Student: Which surface of the CRISPR-associated endoribonuclease Cas2 does this antibody Fv cover?

Target: MTTGLLFSAKQFCLVSYDVVEDRARLRIMKLLKAHGFRVQKSVFECILSEAQIANLGKRLAKLIDEETDSVRIYRLCGECRGRVEVLGSGEVSEIPLVTVV

Starting design: VH: QVQLVQSGAEVKKPGSSVKVSCKASGYTFSRYAISWVRQAPGQGLEYLGYINLVHDTANYNDKFKGRVTITADKSTSTAYMELSSLRSEDTAVYYCARLSPSEFEKATDVWGQGTMVTVSS VL: DVVMTQSPLSLPVTLGQPASISCRSSQSSSSILADYSLYWFQQRPGQSPRRLIYKGDNRDSGVPDRFSGSGSGTDFTLKISRVEAEDVGVYYCMQRLQGKATFGQGTKLEIK

Computed backbone of the complex, before any changes:
Amino acid sequence: MTTGLLFSAKQFCLVSYDVVEDRARLRIMKLLKAHGFRVQKSVFECILSEAQIANLGKRLAKLIDEETDSVRIYRLCGECRGRVEVLGSGEVSEIPLVTVV
Amino acid sequence: QVQLVQSGAEVKKPGSSVKVSCKASGYTFSRYAISWVRQAPGQGLEYLGYINLVHDTANYNDKFKGRVTITADKSTSTAYMELSSLRSEDTAVYYCARLSPSEFEKATDVWGQGTMVTVSS
Amino acid sequence: DVVMTQSPLSLPVTLGQPASISCRSSQSSSSILADYSLYWFQQRPGQSPRRLIYKGDNRDSGVPDRFSGSGSGTDFTLKISRVEAEDVGVYYCMQRLQGKATFGQGTKLEIK
Repeated sequence: MTTGLLFSAKQFCLVSYDVVEDRARLRIMKLLKAHGFRVQKSVFECILSEAQIANLGKRLAKLIDEETDSVRIYRLCGECRGRVEVLGSGEVSEIPLVTVV
Repeated sequence: QVQLVQSGAEVKKPGSSVKVSCKASGYTFSRYAISWVRQAPGQGLEYLGYINLVHDTANYNDKFKGRVTITADKSTSTAYMELSSLRSEDTAVYYCARLSPSEFEKATDVWGQGTMVTVSS
Repeated sequence: DVVMTQSPLSLPVTLGQPASISCRSSQSSSSILADYSLYWFQQRPGQSPRRLIYKGDNRDSGVPDRFSGSGSGTDFTLKISRVEAEDVGVYYCMQRLQGKATFGQGTKLEIK
């Protein structure tokens, strides 16, 4: 019988950003590094609960110029995450699970 | 030294169009957006829309959609707002503005001097 | 369209006293970004507008610390801790969400 630890339900999130001002872009990169893995220059894979997504969104919103910048947070369901294909170097981040055996 | 200088006042008849220019200087024009705001005499501010010069996309207030067109010429650092099918209630001062809402930008907002557009028969 | 409702529309204040201006959005959005969508502008008599507060509670450069913004959801407030003679003018809130922006009607602040 597998008894998983109770985690906040976590989602695989792809976060991409297009930010003009250098210091804002650096701060966003550092913020996202604390929440996930940089898989491309301005793209992160993050594994986040609903509360973490909400908090991250608020912090990102403070850093952007809404008239010239954008941040996109794509929430992937487990099946959709399983369909991600990588051409070239790198691999897809995995959602950690704790299995009691 | 950042400036937005607008074209001069205009008097127009109902049903015609007006095109107001906004020439930017003192900064890298193509890295910002330009917003357009109007103010009828004795009234409040009304947002018309903006152009994002990084991606060359414009967004418009739904109230003016179909009548307003916002464009820019990067070679002359000039933004334009055109309002068509003019009505007397379009009589207002029209402002362009560069808004910089990022906390890392040291520059404040910059507004043009305003362009009075009078629509009368 | 979003409607921004300011209250009061006219605000006579004694010099040195606090002032408070409310702004309510008709947008009942569940967006987590709504709290950071609000901006405050000041327009002194005969002048172009000037931004005071951006993204809810951030003072713009050169804005005195007696000005503060706050609020969440659909209800936002601009406070002036001690009104000075130079504060006379009209104050506007503006909400920017999803590429759309809307001003409130304005609040005229006067010294009584």

Tutor: It covers an acidic loop and the neighbouring helices, which carry basic side chains. Every structure and change in binding here is predicted rather than measured. HC and LC mark the binder's heavy and light chains, each numbered sequentially.

Student: What is the expected outcome of HC valine 54 to isoleucine?

Tutor: Probably diminished binding. In CDR-H2, valine rests against target Val20 and Thr68. The mutant has no reliable pose, so crowding by the extra carbon is only a guess. The starting design remains our template, the best so far.

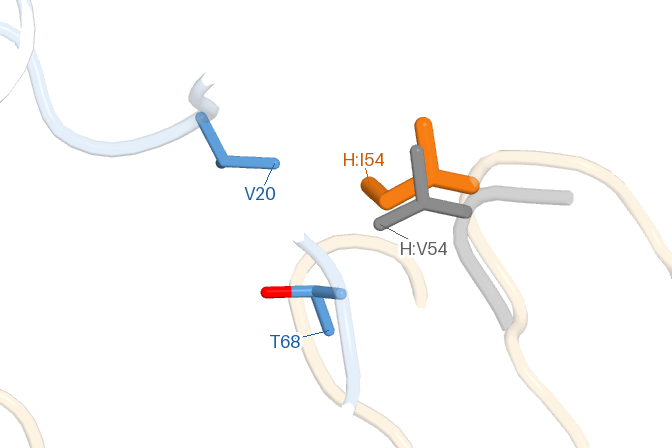
HC valine 54 to isoleucine, with the old side chain gray, the new one orange, and target Val20 and Thr68 blue. Dashes in these pictures mark polar contacts in a single prediction; the text follows the consensus of the predictions, so the two can differ.

Student: Is binding gained or reduced with HC glutamate 105 to alanine?

Tutor: Neither; predicted binding is about the same. This CDR-H3 glutamate only grazes target Glu21, and alanine makes no lasting contact. HC Pro101 also loses its contact with target Asp65, at no evident cost.

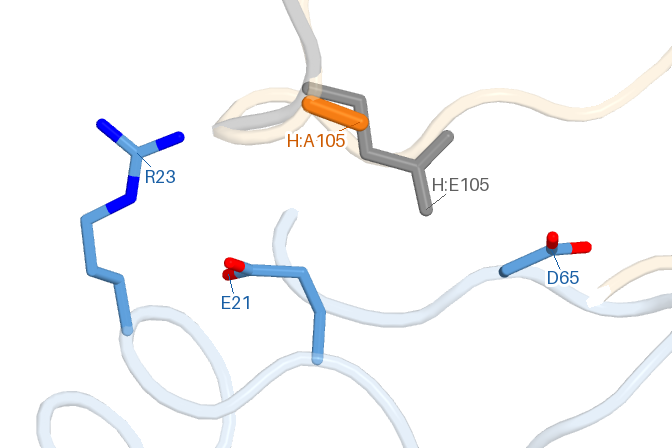
HC glutamate 105 to alanine, with target Glu21, Arg23 and Asp65.

Student: If the template acquires LC tyrosine 36 to threonine, which way does binding move?

Tutor: It is predicted to stay flat. Tyrosine in CDR-L1 lies against target Lys58 and Lys62, threonine against Ala61 and Lys62. New salt bridges, LC Asp35 to target Lys58 and LC Asp57 to target Lys62, may offset the missing ring. The template keeps tyrosine.

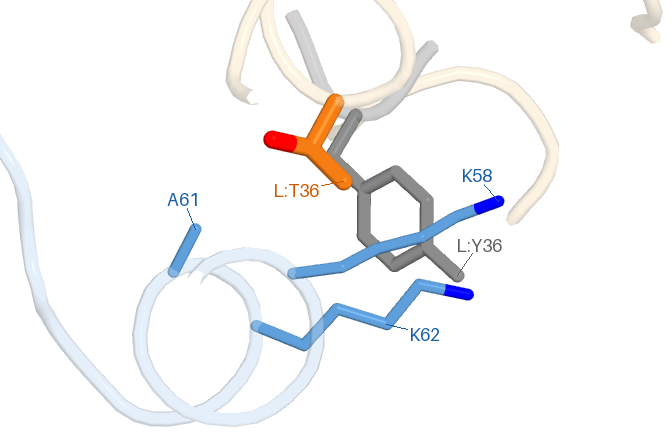
LC tyrosine 36 to threonine, with target Lys58, Ala61 and Lys62.

Student: Consider LC leucine 33 to valine. Does it raise, lower or preserve binding?

Tutor: It preserves modelled binding. This CDR-L1 leucine touches target Gly57, while the shorter valine makes no stable contact, suggesting that leucine contributes little.

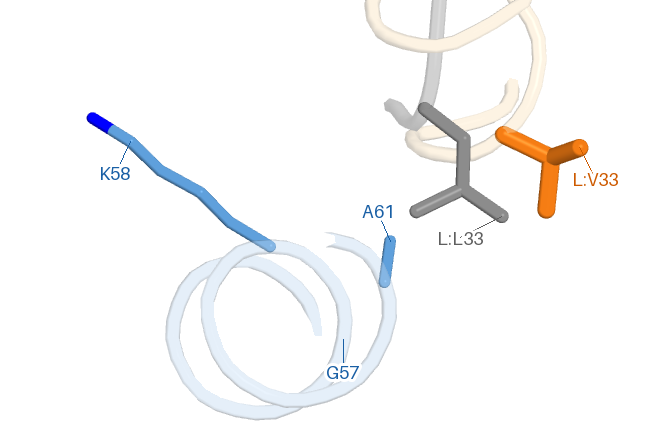
LC leucine 33 to valine, with target Gly57, Lys58 and Ala61.

Student: Would LC lysine 55 to methionine strengthen the grip?

Tutor: No, the predicted grip weakens. This CDR-L2 lysine hydrogen-bonds to the backbone of target Ala61, Lys62 and Ile64, where a helix ends and carbonyls typically welcome a positive charge. Methionine offers neither charge nor hydrogen-bond donor, which may be why the mutant cannot be placed with confidence.

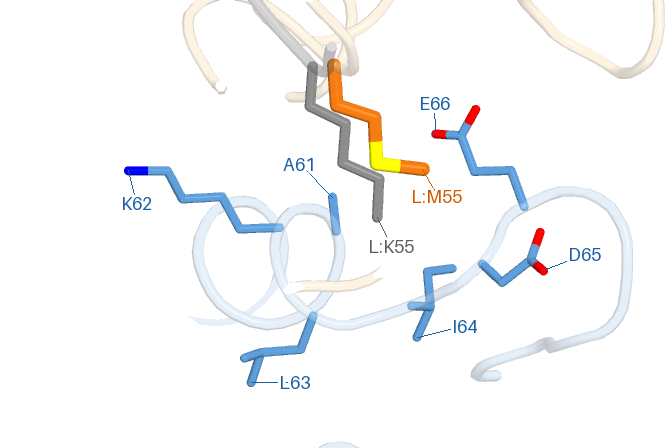
LC lysine 55 to methionine, laid onto the template's pose, with target Ala61 through Glu66.

Student: What should we expect from HC asparagine 52 to arginine?

Tutor: Diminished binding is expected. Asparagine in CDR-H2 sits against target Thr68. The long arginine may not fit there, though the mutant's pose is too uncertain to tell.

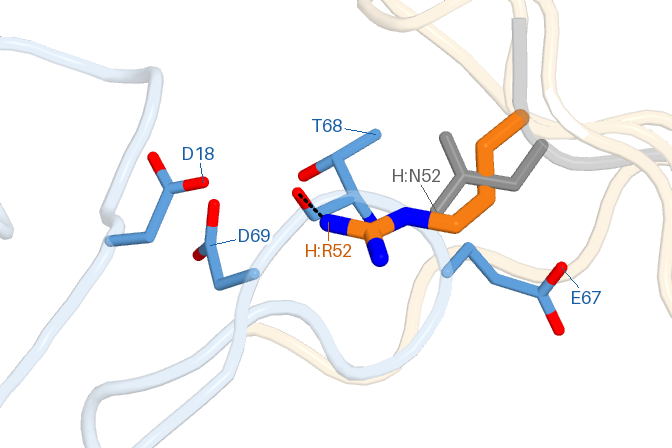
HC asparagine 52 to arginine, with target Asp18, Glu67, Thr68 and Asp69.

Student: Does HC proline 101 to aspartate gain or lose binding?

Tutor: It gains predicted binding and becomes the template. Proline in CDR-H3 leans on target Asp65. Aspartate instead meets target Glu66 and hydrogen-bonds to its backbone, while LC Tyr39 loses its bond to that residue. The backbone bond may outweigh both that loss and the like charge of nearby target Asp65.

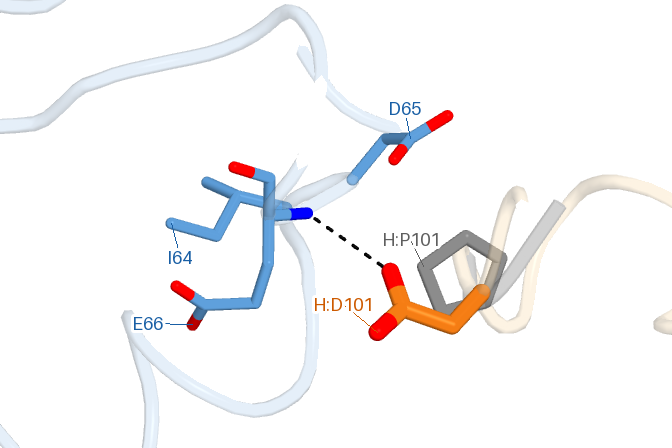
HC proline 101 to aspartate, with target Ile64, Asp65 and Glu66.

Student: Suppose this template takes HC leucine 99 to isoleucine. Where does binding go?

Tutor: Downward, by prediction. This CDR-H3 leucine's backbone hydrogen-bonds to target Glu67, which isoleucine hardly reaches. Branching beside the backbone may disturb the loop. HC Ser100 gains a bond to target Asp65 and LC Arg96 a contact with target Glu66, apparently without compensating.

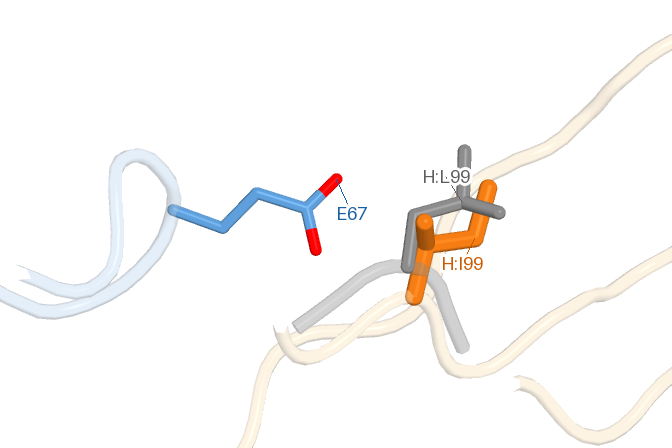
HC leucine 99 to isoleucine, with target Glu67.

Student: Take LC lysine 55 to tyrosine. Is binding raised, lowered or preserved?

Tutor: Predicted binding is lowered sharply, and no dependable pose emerges. A bulky, neutral ring probably cannot reproduce lysine's bonds to the target backbone.

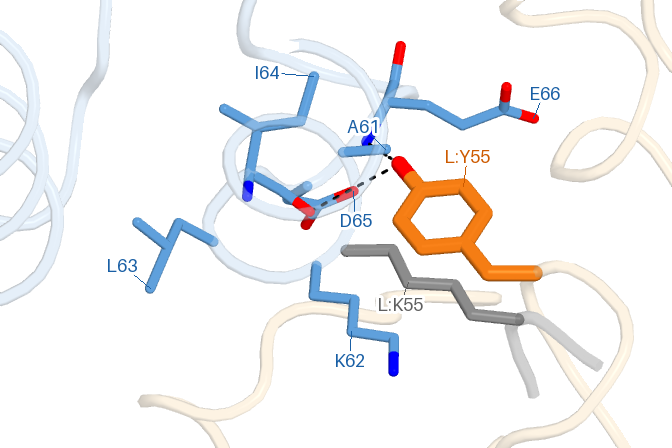
LC lysine 55 to tyrosine, with target Ala61 through Glu66.

Student: Would LC lysine 55 to arginine tighten the hold?

Tutor: No, the computed hold weakens. Arginine keeps the backbone bond to target Ala61, contacts Ile64 and forms a salt bridge with Glu66, but loses the backbone bonds to Lys62 and Ile64. Charge alone seems insufficient; lysine's compact tip probably fits this site better.

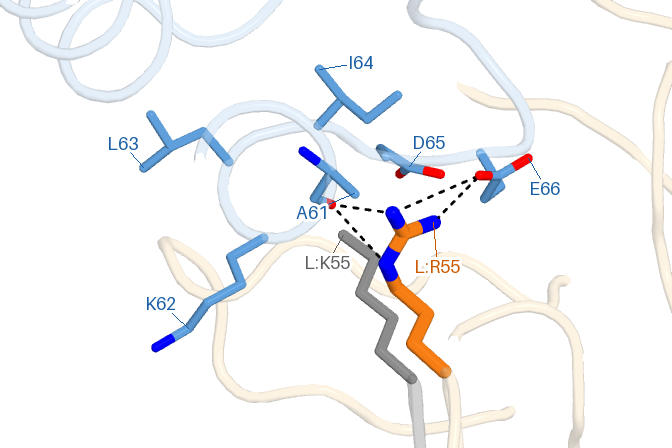
LC lysine 55 to arginine, with target Ala61 through Glu66.

Student: What is the likely result of LC leucine 33 to phenylalanine?

Tutor: Improved binding is predicted, and the edit is carried forward. In the current template, leucine only brushes target Gly57 and Ala61. Phenylalanine settles onto Gly57, and LC Lys55 gains packing against target Ala61. Glycine leaves the helix surface exposed, and a flat ring may cover it better than leucine or valine.

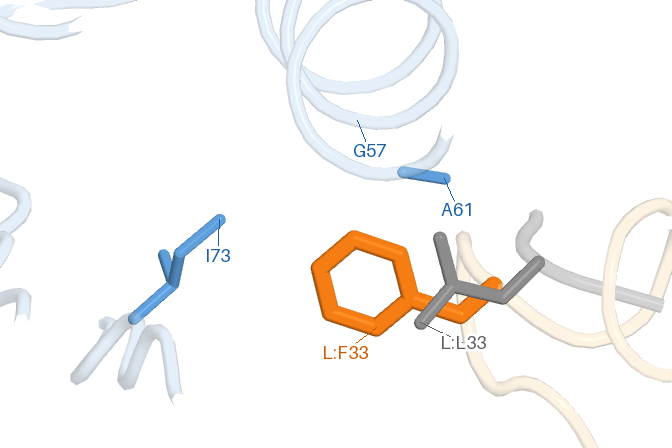
LC leucine 33 to phenylalanine, with target Gly57, Ala61 and Ile73.

Student: Is binding gained or reduced with HC leucine 99 to arginine?

Tutor: Reduced, in the prediction. A salt bridge to target Glu67 replaces the backbone bond. Although LC Tyr39 regains its bond to target Glu66, HC Ser100 loses its backbone bond to target Glu67, and HC Asp101 and HC Ser102 lose packing against target Glu66 and Asp65. As with isoleucine, the loop's fit seems to suffer.

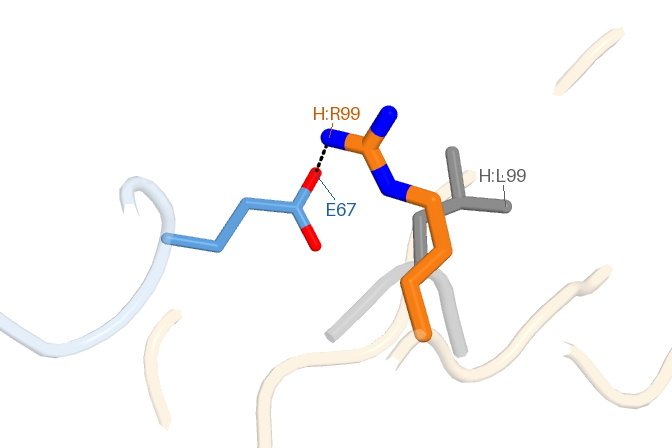
HC leucine 99 to arginine, with target Glu67.

Student: With HC tyrosine 32 to leucine in the template, which way would binding move?

Tutor: Probably nowhere; computed binding stays level. Either residue in CDR-H1 merely skims target Thr68. HC Ser100 gains a bond to target Asp65 while HC Asn52 loses contact with target Thr68. The template keeps tyrosine.

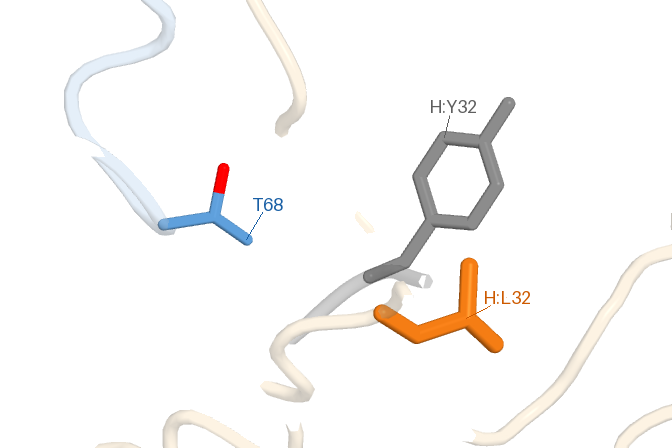
HC tyrosine 32 to leucine, with target Thr68.

Student: Consider LC asparagine 58 to glutamate. Does it raise, lower or preserve binding?

Tutor: It raises predicted binding and joins the template. Asparagine in CDR-L2 scarcely reaches target Lys62, whereas the longer, negative glutamate lies along it and forms a salt bridge. That lysine also gains packing from LC Tyr36 and a bond from the backbone of LC Lys55, and HC Glu105 no longer sits near the like-charged target Asp65. All of these may help.

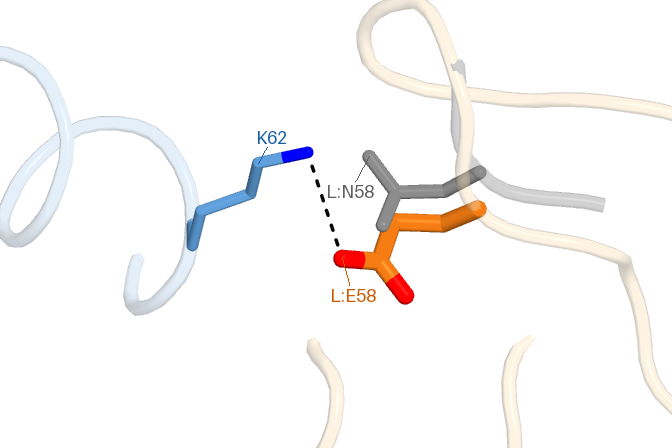
LC asparagine 58 to glutamate, with target Lys62.

Student: Would HC serine 102 to threonine strengthen the grip?

Tutor: No, expected binding stays roughly where it is, so serine remains. Both residues in CDR-H3 rest against target Asp65, and a new contact between HC Phe104 and target Glu21 brings no clear benefit.

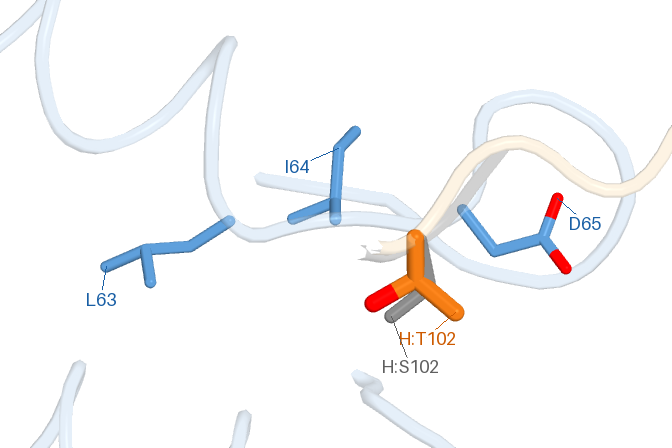
HC serine 102 to threonine, with target Leu63, Ile64 and Asp65.

Student: Which design ranks best overall?

Tutor: The one combining HC proline 101 to aspartate, LC leucine 33 to phenylalanine and LC asparagine 58 to glutamate. Its predicted binding is far better than the starting design's, with moderate confidence in the modelled interface.

Its sequence: VH: QVQLVQSGAEVKKPGSSVKVSCKASGYTFSRYAISWVRQAPGQGLEYLGYINLVHDTANYNDKFKGRVTITADKSTSTAYMELSSLRSEDTAVYYCARLSDSEFEKATDVWGQGTMVTVSS VL: DVVMTQSPLSLPVTLGQPASISCRSSQSSSSIFADYSLYWFQQRPGQSPRRLIYKGDERDSGVPDRFSGSGSGTDFTLKISRVEAEDVGVYYCMQRLQGKATFGQGTKLEIK

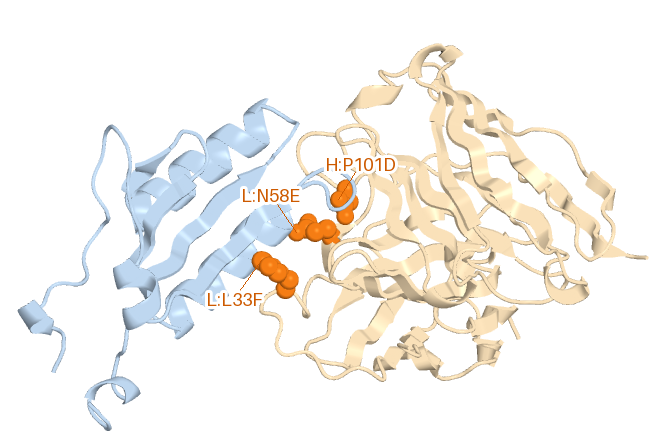
The whole final complex, with the target pale blue, the binder pale orange, and side chains that differ from the start as orange spheres.

Student: So what does this target want from a binder?

Tutor: Along the helix, the predictions favor an aromatic ring at LC 33 over target Gly57, an acid at LC 58 reaching target Lys62, and lysine at LC 55 bonding to the helix end. At the acidic loop, they favor hydrogen bonds involving backbone: HC Leu99 and HC Ser100 to target Glu67, and HC Asp101 to target Glu66.

HC Ser35 and LC Arg96 also hold target Glu67, and HC Phe104 covers target Arg23, Ala24, Arg27 and Leu63, though no mutant tests these positions.

The predictions discourage enlarging HC Asn52 or HC Val54 beside target Thr68, and replacing LC Lys55 or HC Leu99, even when the replacement offers a new salt bridge.